Fitting a minibinder to ribosomal protein L7Ae

How do you hold on to a surface that mixes flexible, charged side chains with exposed backbone and a few greasy groups? Every polar atom we cover gives up water and needs a partner in return. That is the problem posed by our target, the 50S ribosomal protein L7Ae from a Nitrosopumilales archaeon.

The target sequence: MAKILEKAVKDGMKEGKCIMGTKQAITSVKNSKLIVLSNSIPQDALEKIRGAAKNGKVSTIDFNGSSVELGKLCGVQYRVSTLSLSSMNESDLKSILKESKREVE

Our starting binder, of 90 residues: SLIERLSPAQRRRLAEVLRELLAEAAREGYFEDEIPDPAALSPDSAIRAFAGRGPMFWEALREVIALLNDPDFRREAREIYRRYRRRAQQ

Computed backbone of the complex, before any changes:
Amino acid sequence: MAKILEKAVKDGMKEGKCIMGTKQAITSVKNSKLIVLSNSIPQDALEKIRGAAKNGKVSTIDFNGSSVELGKLCGVQYRVSTLSLSSMNESDLKSILKESKREVE
Amino acid sequence: SLIERLSPAQRRRLAEVLRELLAEAAREGYFEDEIPDPAALSPDSAIRAFAGRGPMFWEALREVIALLNDPDFRREAREIYRRYRRRAQQ
């Protein structure tokens, strides 16, 4: 379920471990542990971030919500299409990746 | 955390400067996603938007907070931001 992801995002925001925005996430891929993609991210931006993540060998997940909803999770008053987490608990990372596959179903 | 220890007045003072810096960043093309109006962000949203540019800008934020009571706070904060921006572009 998304509760582990939500906590990781909220904790990361408090600790300076989040990068918001597709352009900024792309330039910071080498320092990323997980990239979170909203379901409303534009196709061209999606292809750019997926290419960068593949080259940087960084896992991506699809957030079950729009860029508006991801922005609200981050505690901001604007849309966030892409969110990068620079560090996180390895166990939480594995759980998030496993649950993101199930949520697509 | 350092941000959680700020009084409401300190948050407002910080946010005034951060809104200016976010507007500068927007003009420089750092936000592909729309920020509707940096000047209208709540203090918490302005702080989060600035910190959410990544770990380097989190460090910049820490330096800016340390200068909240400096008579030249606004000027010093701008210089800190631009120094970290140059580092980030390398």
């Amino acid at each position: 379920m998304a509760k582990i992801l939500e906590k990781a995002v909220k904790d990361g925001m408090k600790e300076g471990k989040c990068i918001m925005g597709t352009k900024q996430a792309i330039t910071s891929v080498k320092n990323s542990k997980l990239i979170v993609l909203s379901n409303s991210i534009p196709q061209d931006a999606l292809e750019k971030i997926r290419g960068a993540a593949k080259n940087g060998k960084v896992s991506t997940i699809d957030f079950n919500g729009s860029s508006v909803e991801l922005g609200k999770l981050c505690g901001v008053q604007y849309r966030v299409s892409t969110l990068s987490l620079s560090s996180m608990n390895e166990s939480d990372l594995k759980s998030i990746l496993k649950e993101s596959k199930r949520e697509v179903e | 955390s350092l941000i959680e220890r700020l009084s409401p007045a300190q948050r407002r003072r910080l946010a005034e400067v951060l809104r200016e810096l976010l507007a500068e960043a927007a003009r420089e093309g750092y936000f592909e996603d729309e920020i509707p109006d940096p000047a209208a962000l709540s203090p918490d949203s302005a702080i989060r938007a600035f910190a959410g540019r990544g770990p380097m800008f989190w460090e910049a934020l820490r330096e800016v907070i340390a200068l909240l009571n400096d008579p030249d706070f606004r000027r010093e904060a701008r210089e800190i931001y631009r120094r970290y921006r140059r580092r980030a572009q390398q």

The structures and binding effects here all come from computation, not observation. Every edit is to the binder, and each variant is built on and compared with the current lead, initially the starting design.

We begin with Ser1Thr and Arg53Tyr. Ser1 grazes target Lys14, while Arg53, in helix 2, lies against target Gln24 and hydrogen-bonds to it. This variant is predicted to bind more weakly than the current lead. It has no reliable pose, but a rigid ring may reach Gln24 less easily than a flexible chain.

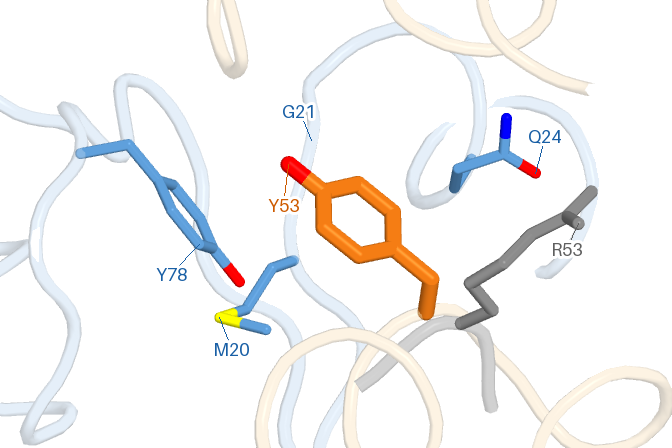
Arg53Tyr near target Met20, Gln24 and Tyr78, with the old side chain gray, the new one orange and target residues blue. Here and below, any dashes link polar atoms that lie close in one sampled model; the text goes by what most predictions agree on, which may be fewer bonds.

Next come Glu4Arg, Ser42Pro and Arg48Met. Glu4 brushes target Lys14, and the Ser42 backbone bonds to target Gln77. Arg48, in helix 2, rests on target Met13 and Gly75 and bonds to the Gly75 backbone. Together, the edits seem to hurt predicted binding badly. No convincing pose emerges. Methionine cannot donate arginine's hydrogen bond, and proline has no backbone NH, so either could be responsible.

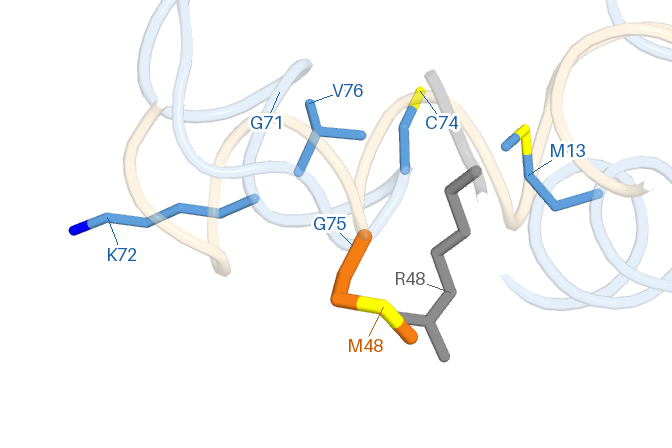
Arg48Met, overlaid on the earlier pose, near target Met13, Gly75 and Val76.

Now take Ser1Thr, Ser42Ala and Arg53Lys, at positions facing target Lys14, Gln77 and Gln24, respectively. The prediction is a much weaker hit than the current lead, with no dependable placement. Lysine keeps arginine's charge, so charge at 53 is apparently not enough to carry this combination.

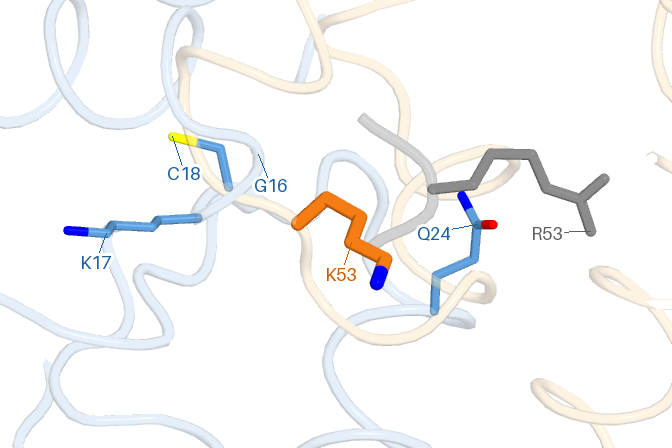
Arg53Lys, overlaid on the earlier pose, with target Lys17, Cys18 and Gln24.

Glu4Ala and Ala49Lys alter a glancing contact with target Lys14 and a helix 2 methyl group resting on target Tyr78. This binder is expected to bind far more weakly. Its pose is uncertain, though a long, charged lysine plausibly fits poorly where alanine sits against a ring.

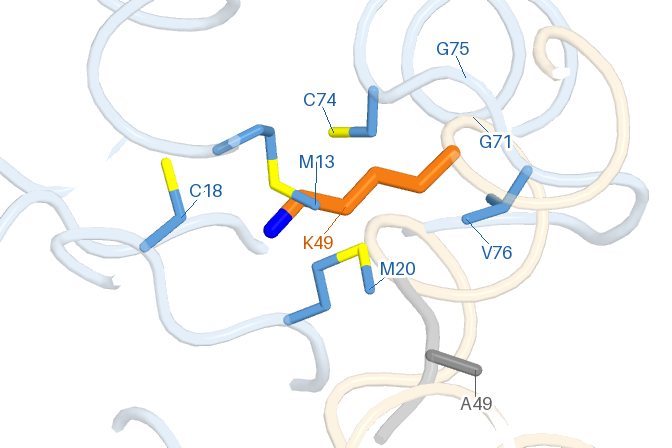
Ala49Lys, overlaid on the earlier pose, near target Cys18, Met20 and Val76.

Consider Glu32Phe with Trp58Asn. Glu32, in a loop, touches target Lys23, and Trp58, in helix 3, covers target Lys14, Glu15 and Gly16. Modelled binding appears to suffer greatly, and no clear pose forms. Asparagine offers little of the indole's flat surface, although Phe32 may share the blame.

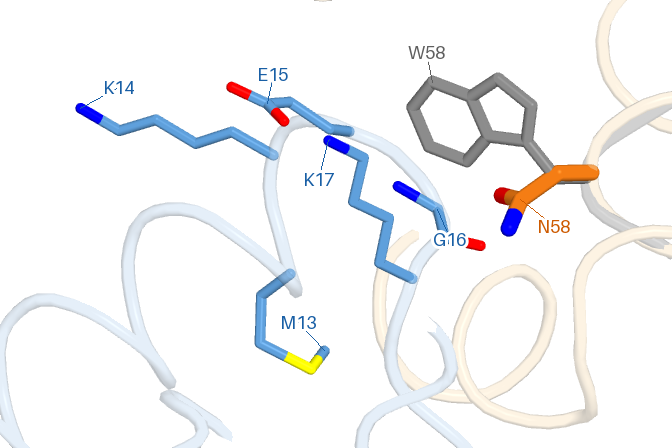
Trp58Asn, overlaid on the earlier pose, beside target Lys14, Glu15 and Gly16.

We turn to Ala40Gly, Arg53Gln and Glu79Arg. Ala40, in a loop, skims target Gln77, Arg53 bonds to target Gln24, and Glu79, in helix 4, has no steady contact. This is a stronger predicted hit, and all three edits carry forward. Gln53 keeps the hydrogen bond without the packing, Gly40 still only skims Gln77, and Arg79 stays clear. Trp58 loses its contact with target Lys14. Two glutamine amides can pair well, but the contacts do not explain the gain.

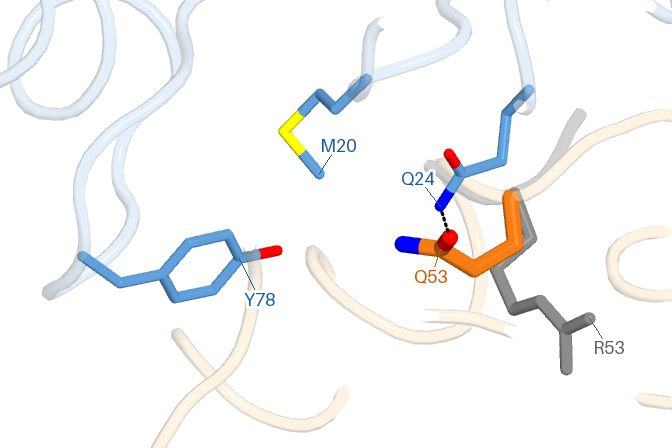
Arg53Gln with target Met20, Gln24 and Tyr78.

Tyr30Asn and Ser42Phe are both loop edits. In the current lead, Tyr30 leans on target Gln24, and Ser42 bonds to target Gln77 through both backbone and side chain. The variant is computed to bind much more weakly, with no trustworthy pose. Phenylalanine removes a bonding hydroxyl and asparagine removes a ring, and either loss might matter.

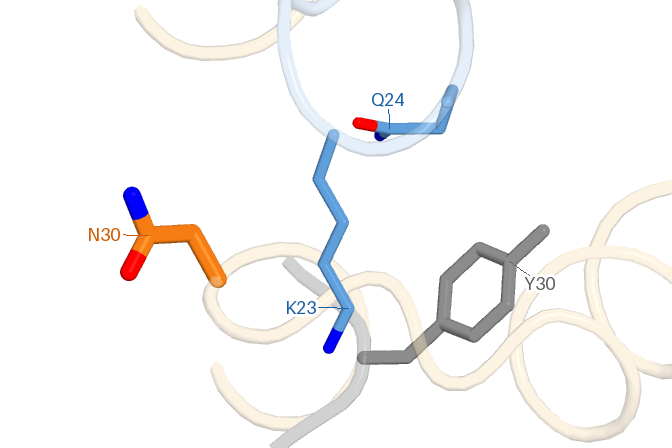
Tyr30Asn, overlaid on the earlier pose, near target Lys23 and Gln24.

With Arg48Glu and Gln53Phe, we change the residue over target Met13 and Gly75 and the partner of target Gln24. The pair seems very damaging to predicted binding. The pose is unresolved, but both hydrogen bonds are probably forfeited: glutamate cannot donate to a backbone carbonyl, and phenylalanine has no polar group.

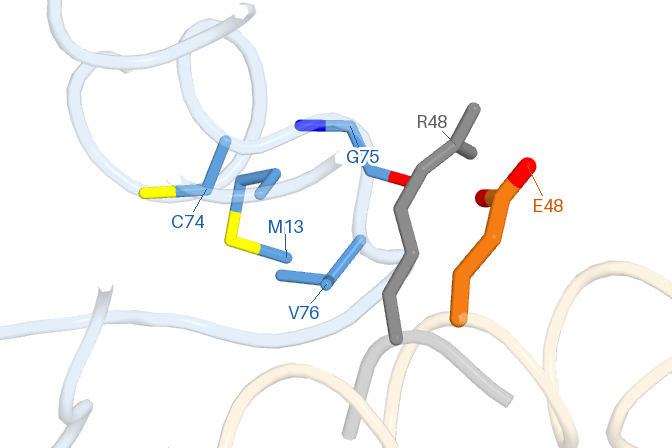
Arg48Glu near target Met13, Gly75 and Val76.

Then we have Ser1Tyr, Ser42Gln and Gln53Asn. Ser1 lies just within reach of target Lys14, while Ser42 and Gln53 bond to target Gln77 and Gln24. The result is a far weaker predicted hit, lacking a settled pose. Positions 42 and 53 both stay polar, so length may matter, though Tyr1 clouds that inference.

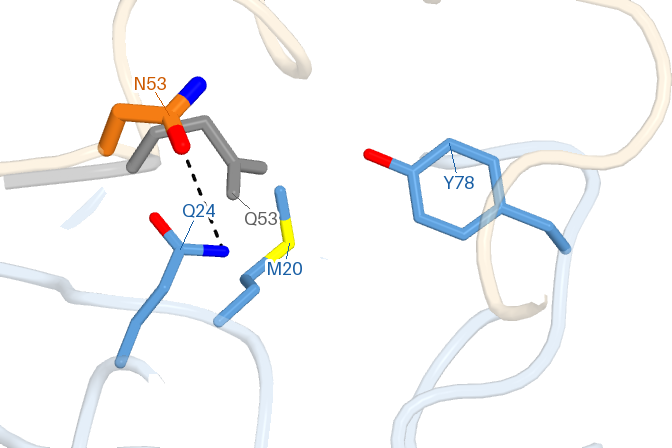
Gln53Asn with target Met20, Gln24 and Tyr78.

Pro36Phe and Trp58Arg replace a loop proline against target Tyr78 and the indole over target Glu15 and Gly16. We expect this binder to bind far more weakly, and it finds no reliable placement. Arginine might pair with Glu15 in principle, but any such benefit seems outweighed by replacing these two rigid rings.

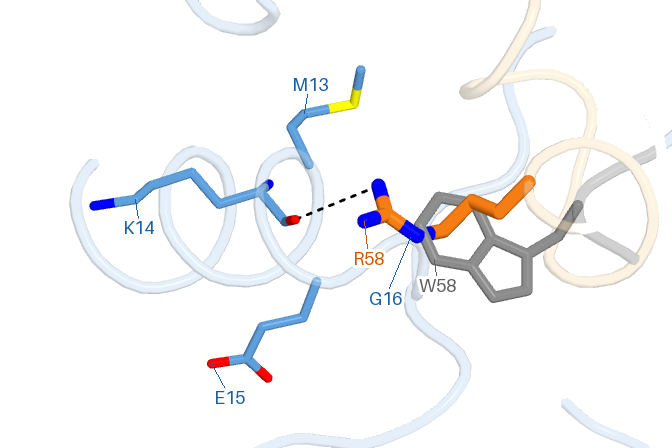
Trp58Arg beside target Lys14, Glu15 and Gly16.

Next are Ala26Arg and Ile35Pro. Ala26, in helix 1, has no lasting target contact, and loop residue Ile35 sits against target Tyr78. These edits seem to help predicted binding greatly, and both join the current lead. Arg26 stays off the target, and Pro35 keeps the Tyr78 contact. Neighbouring Glu34 now bonds through its backbone to target Gln24 and lies against target Arg79 and Val80. Proline restricts the backbone and may hold the loop in a useful shape, although its effect is not separated from that of Arg26.

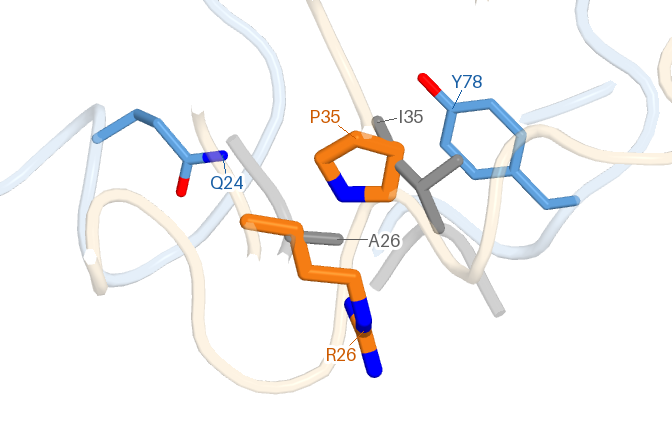
Ile35Pro and Ala26Arg, with target Gln24 and Tyr78.

Arg74Glu and Tyr84His both fall in helix 4, where neither original residue steadily touches the target. This variant is a stronger predicted hit and becomes the current lead. The new residues make no steady contact either. Elsewhere, Ser45 gains a hydrogen bond to target Gln77, and Glu32 leaves target Lys23. The effect is presumably indirect, and its cause is unclear.

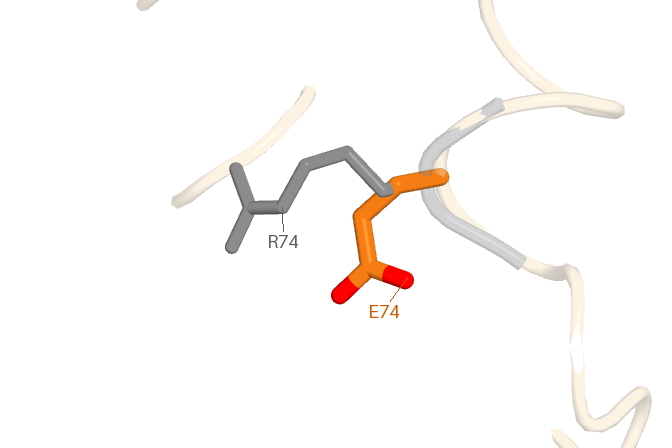
Arg74Glu, with no target residue close enough to draw.

Now try Ser45Leu, Arg48Phe and Trp58His. Ser45, in helix 2, bonds to both backbone and side chain of target Gln77. Arg48 spans target Met13, Gly75 and Val76, and Trp58 covers target Glu15 and Gly16. This binder is modelled as far weaker than the current lead, with no credible pose. Leucine and phenylalanine put hydrocarbon where hydrogen bonds were, which probably leaves polar target atoms unsatisfied.

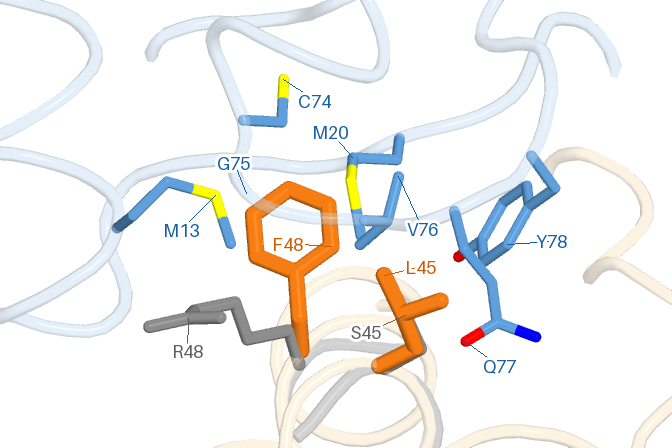
Arg48Phe and Ser45Leu, overlaid on the earlier pose, near target Met13, Gly75 and Gln77.

Pro36Met, Gly52Val and Trp58Tyr come together. Pro36 meets target Tyr78, Gly52 in helix 2 bonds backbone to backbone with target Met20, and Trp58 lies over target Glu15 and Gly16. Predicted binding appears to fall sharply, and the pose is indeterminate. Glycine lets two backbones approach closely, so a branched valine could well force them apart.

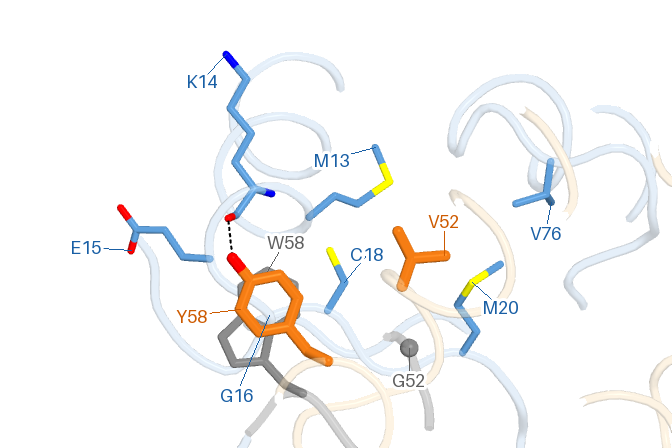
Trp58Tyr and Gly52Val near target Glu15, Gly16 and Met20.

Ser42Gly and Arg48Tyr alter the hydroxyl bonded to target Gln77 and the guanidinium bonded to target Gly75. The computed outcome is a much weaker hit, without a firm pose. Glycine gives up the hydroxyl, and tyrosine, although a donor, probably cannot reproduce arginine's geometry.

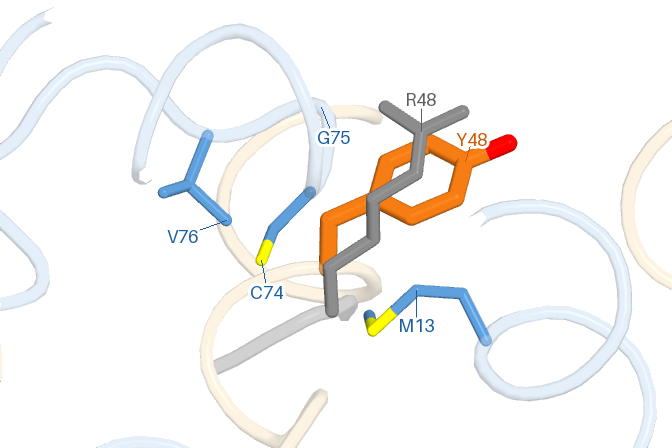
Arg48Tyr, overlaid on the earlier pose, near target Met13, Gly75 and Val76.

Here are three loop edits: Glu34Asp, Leu41Lys and Gly54Asp. Glu34 lies along target Arg79, Val80 and Ser81, bonding to Ser81 and, through its own backbone, to target Gln24. Leu41 rests on target Tyr78, and Gly54 grazes target Ile19. This variant is predicted to bind far more weakly.

Asp34 keeps the Arg79 contact and Ser81 bonds, but loses Gln24 and its packing on Val80 and Ser81. Lys41 shifts to target Gln77, and Asp54 still only grazes Ile19. Pro35 leaves Tyr78 and Ser42 loses its side-chain bond to Gln77, while Glu32 and Asp33 pick up target Lys23 and Thr22. The shorter acid and the missing leucine may together unseat the loop.

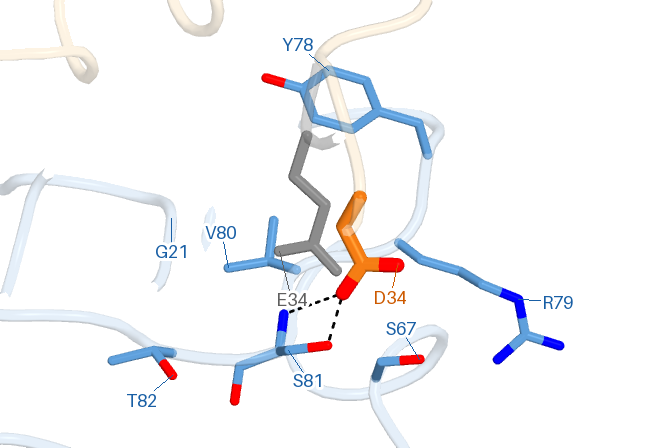
Glu34Asp beside target Arg79, Val80 and Ser81.

Pro36Trp and Trp58His enlarge the ring against target Tyr78 and shrink the one over target Glu15 and Gly16. They seem to cost a great deal of predicted binding, and no stable placement appears. Crowding at 36 and lost coverage at 58 are both reasonable suspects.

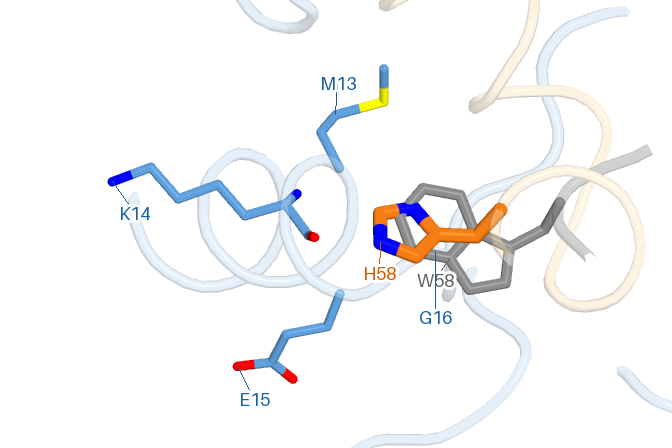
Trp58His beside target Lys14, Glu15 and Gly16.

Now Pro35Asp, Ala46Val and Trp58Tyr. Pro35 sits on target Tyr78, Ala46 in helix 2 has no steady contact, and Trp58 covers target Glu15 and Gly16. This is a far weaker predicted hit. Tyr58 keeps that coverage and adds a bond to the target Lys14 backbone, while Val46 stays clear. Asp35, however, lets go of the target. Glu34 loses its Gln24 bond and its packing on target Arg79 and Ser81, as Tyr30 returns to Gln24. That pattern suggests the loop depends on Pro35, though three edits cannot prove it.

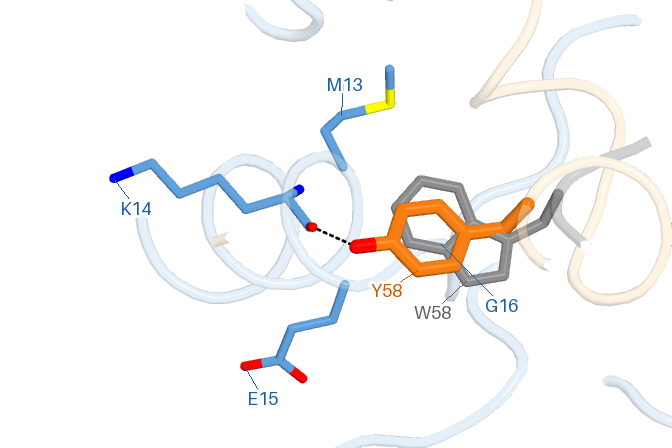
Trp58Tyr with target Lys14, Glu15 and Gly16.

The best design overall carries Ala26Arg, Ile35Pro, Ala40Gly, Arg53Gln, Arg74Glu, Glu79Arg and Tyr84His. It is predicted to bind far better than the start, with a confidently modelled interface.

Its sequence: SLIERLSPAQRRRLAEVLRELLAEARREGYFEDEPPDPAGLSPDSAIRAFAGQGPMFWEALREVIALLNDPDFEREARRIYRRHRRRAQQ

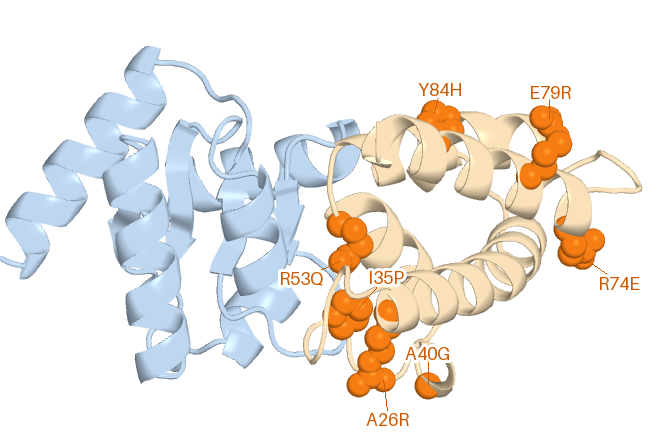
The final complex, with the target pale blue, the binder pale orange and side chains that differ from the start as orange spheres.

So what does this target want? Our edits always come in groups, so the lessons for single positions remain inferences. The predictions favor a shaped binder loop, with Pro35, Pro36 and Leu41 against target Tyr78, and the full length of Glu34 reaching along target Arg79 to Ser81. They favor small residues around target Gln77, where the Gly40 backbone, Ser42 and Ser45 supply hydrogen bonds.

In helix 2, they favor Arg48 donating to the target Gly75 backbone, a small Ala49 against Tyr78, Gly52 approaching the target Met20 backbone, and Gln53 pairing with target Gln24. A broad aromatic at 58 covers target Glu15 and Gly16, with tryptophan the best supported, while Glu4 forms a salt bridge to target Lys14. The predictions argue against adding bulk at the close contacts, trading hydrogen-bonding groups for hydrocarbon, or stripping the loop of its prolines.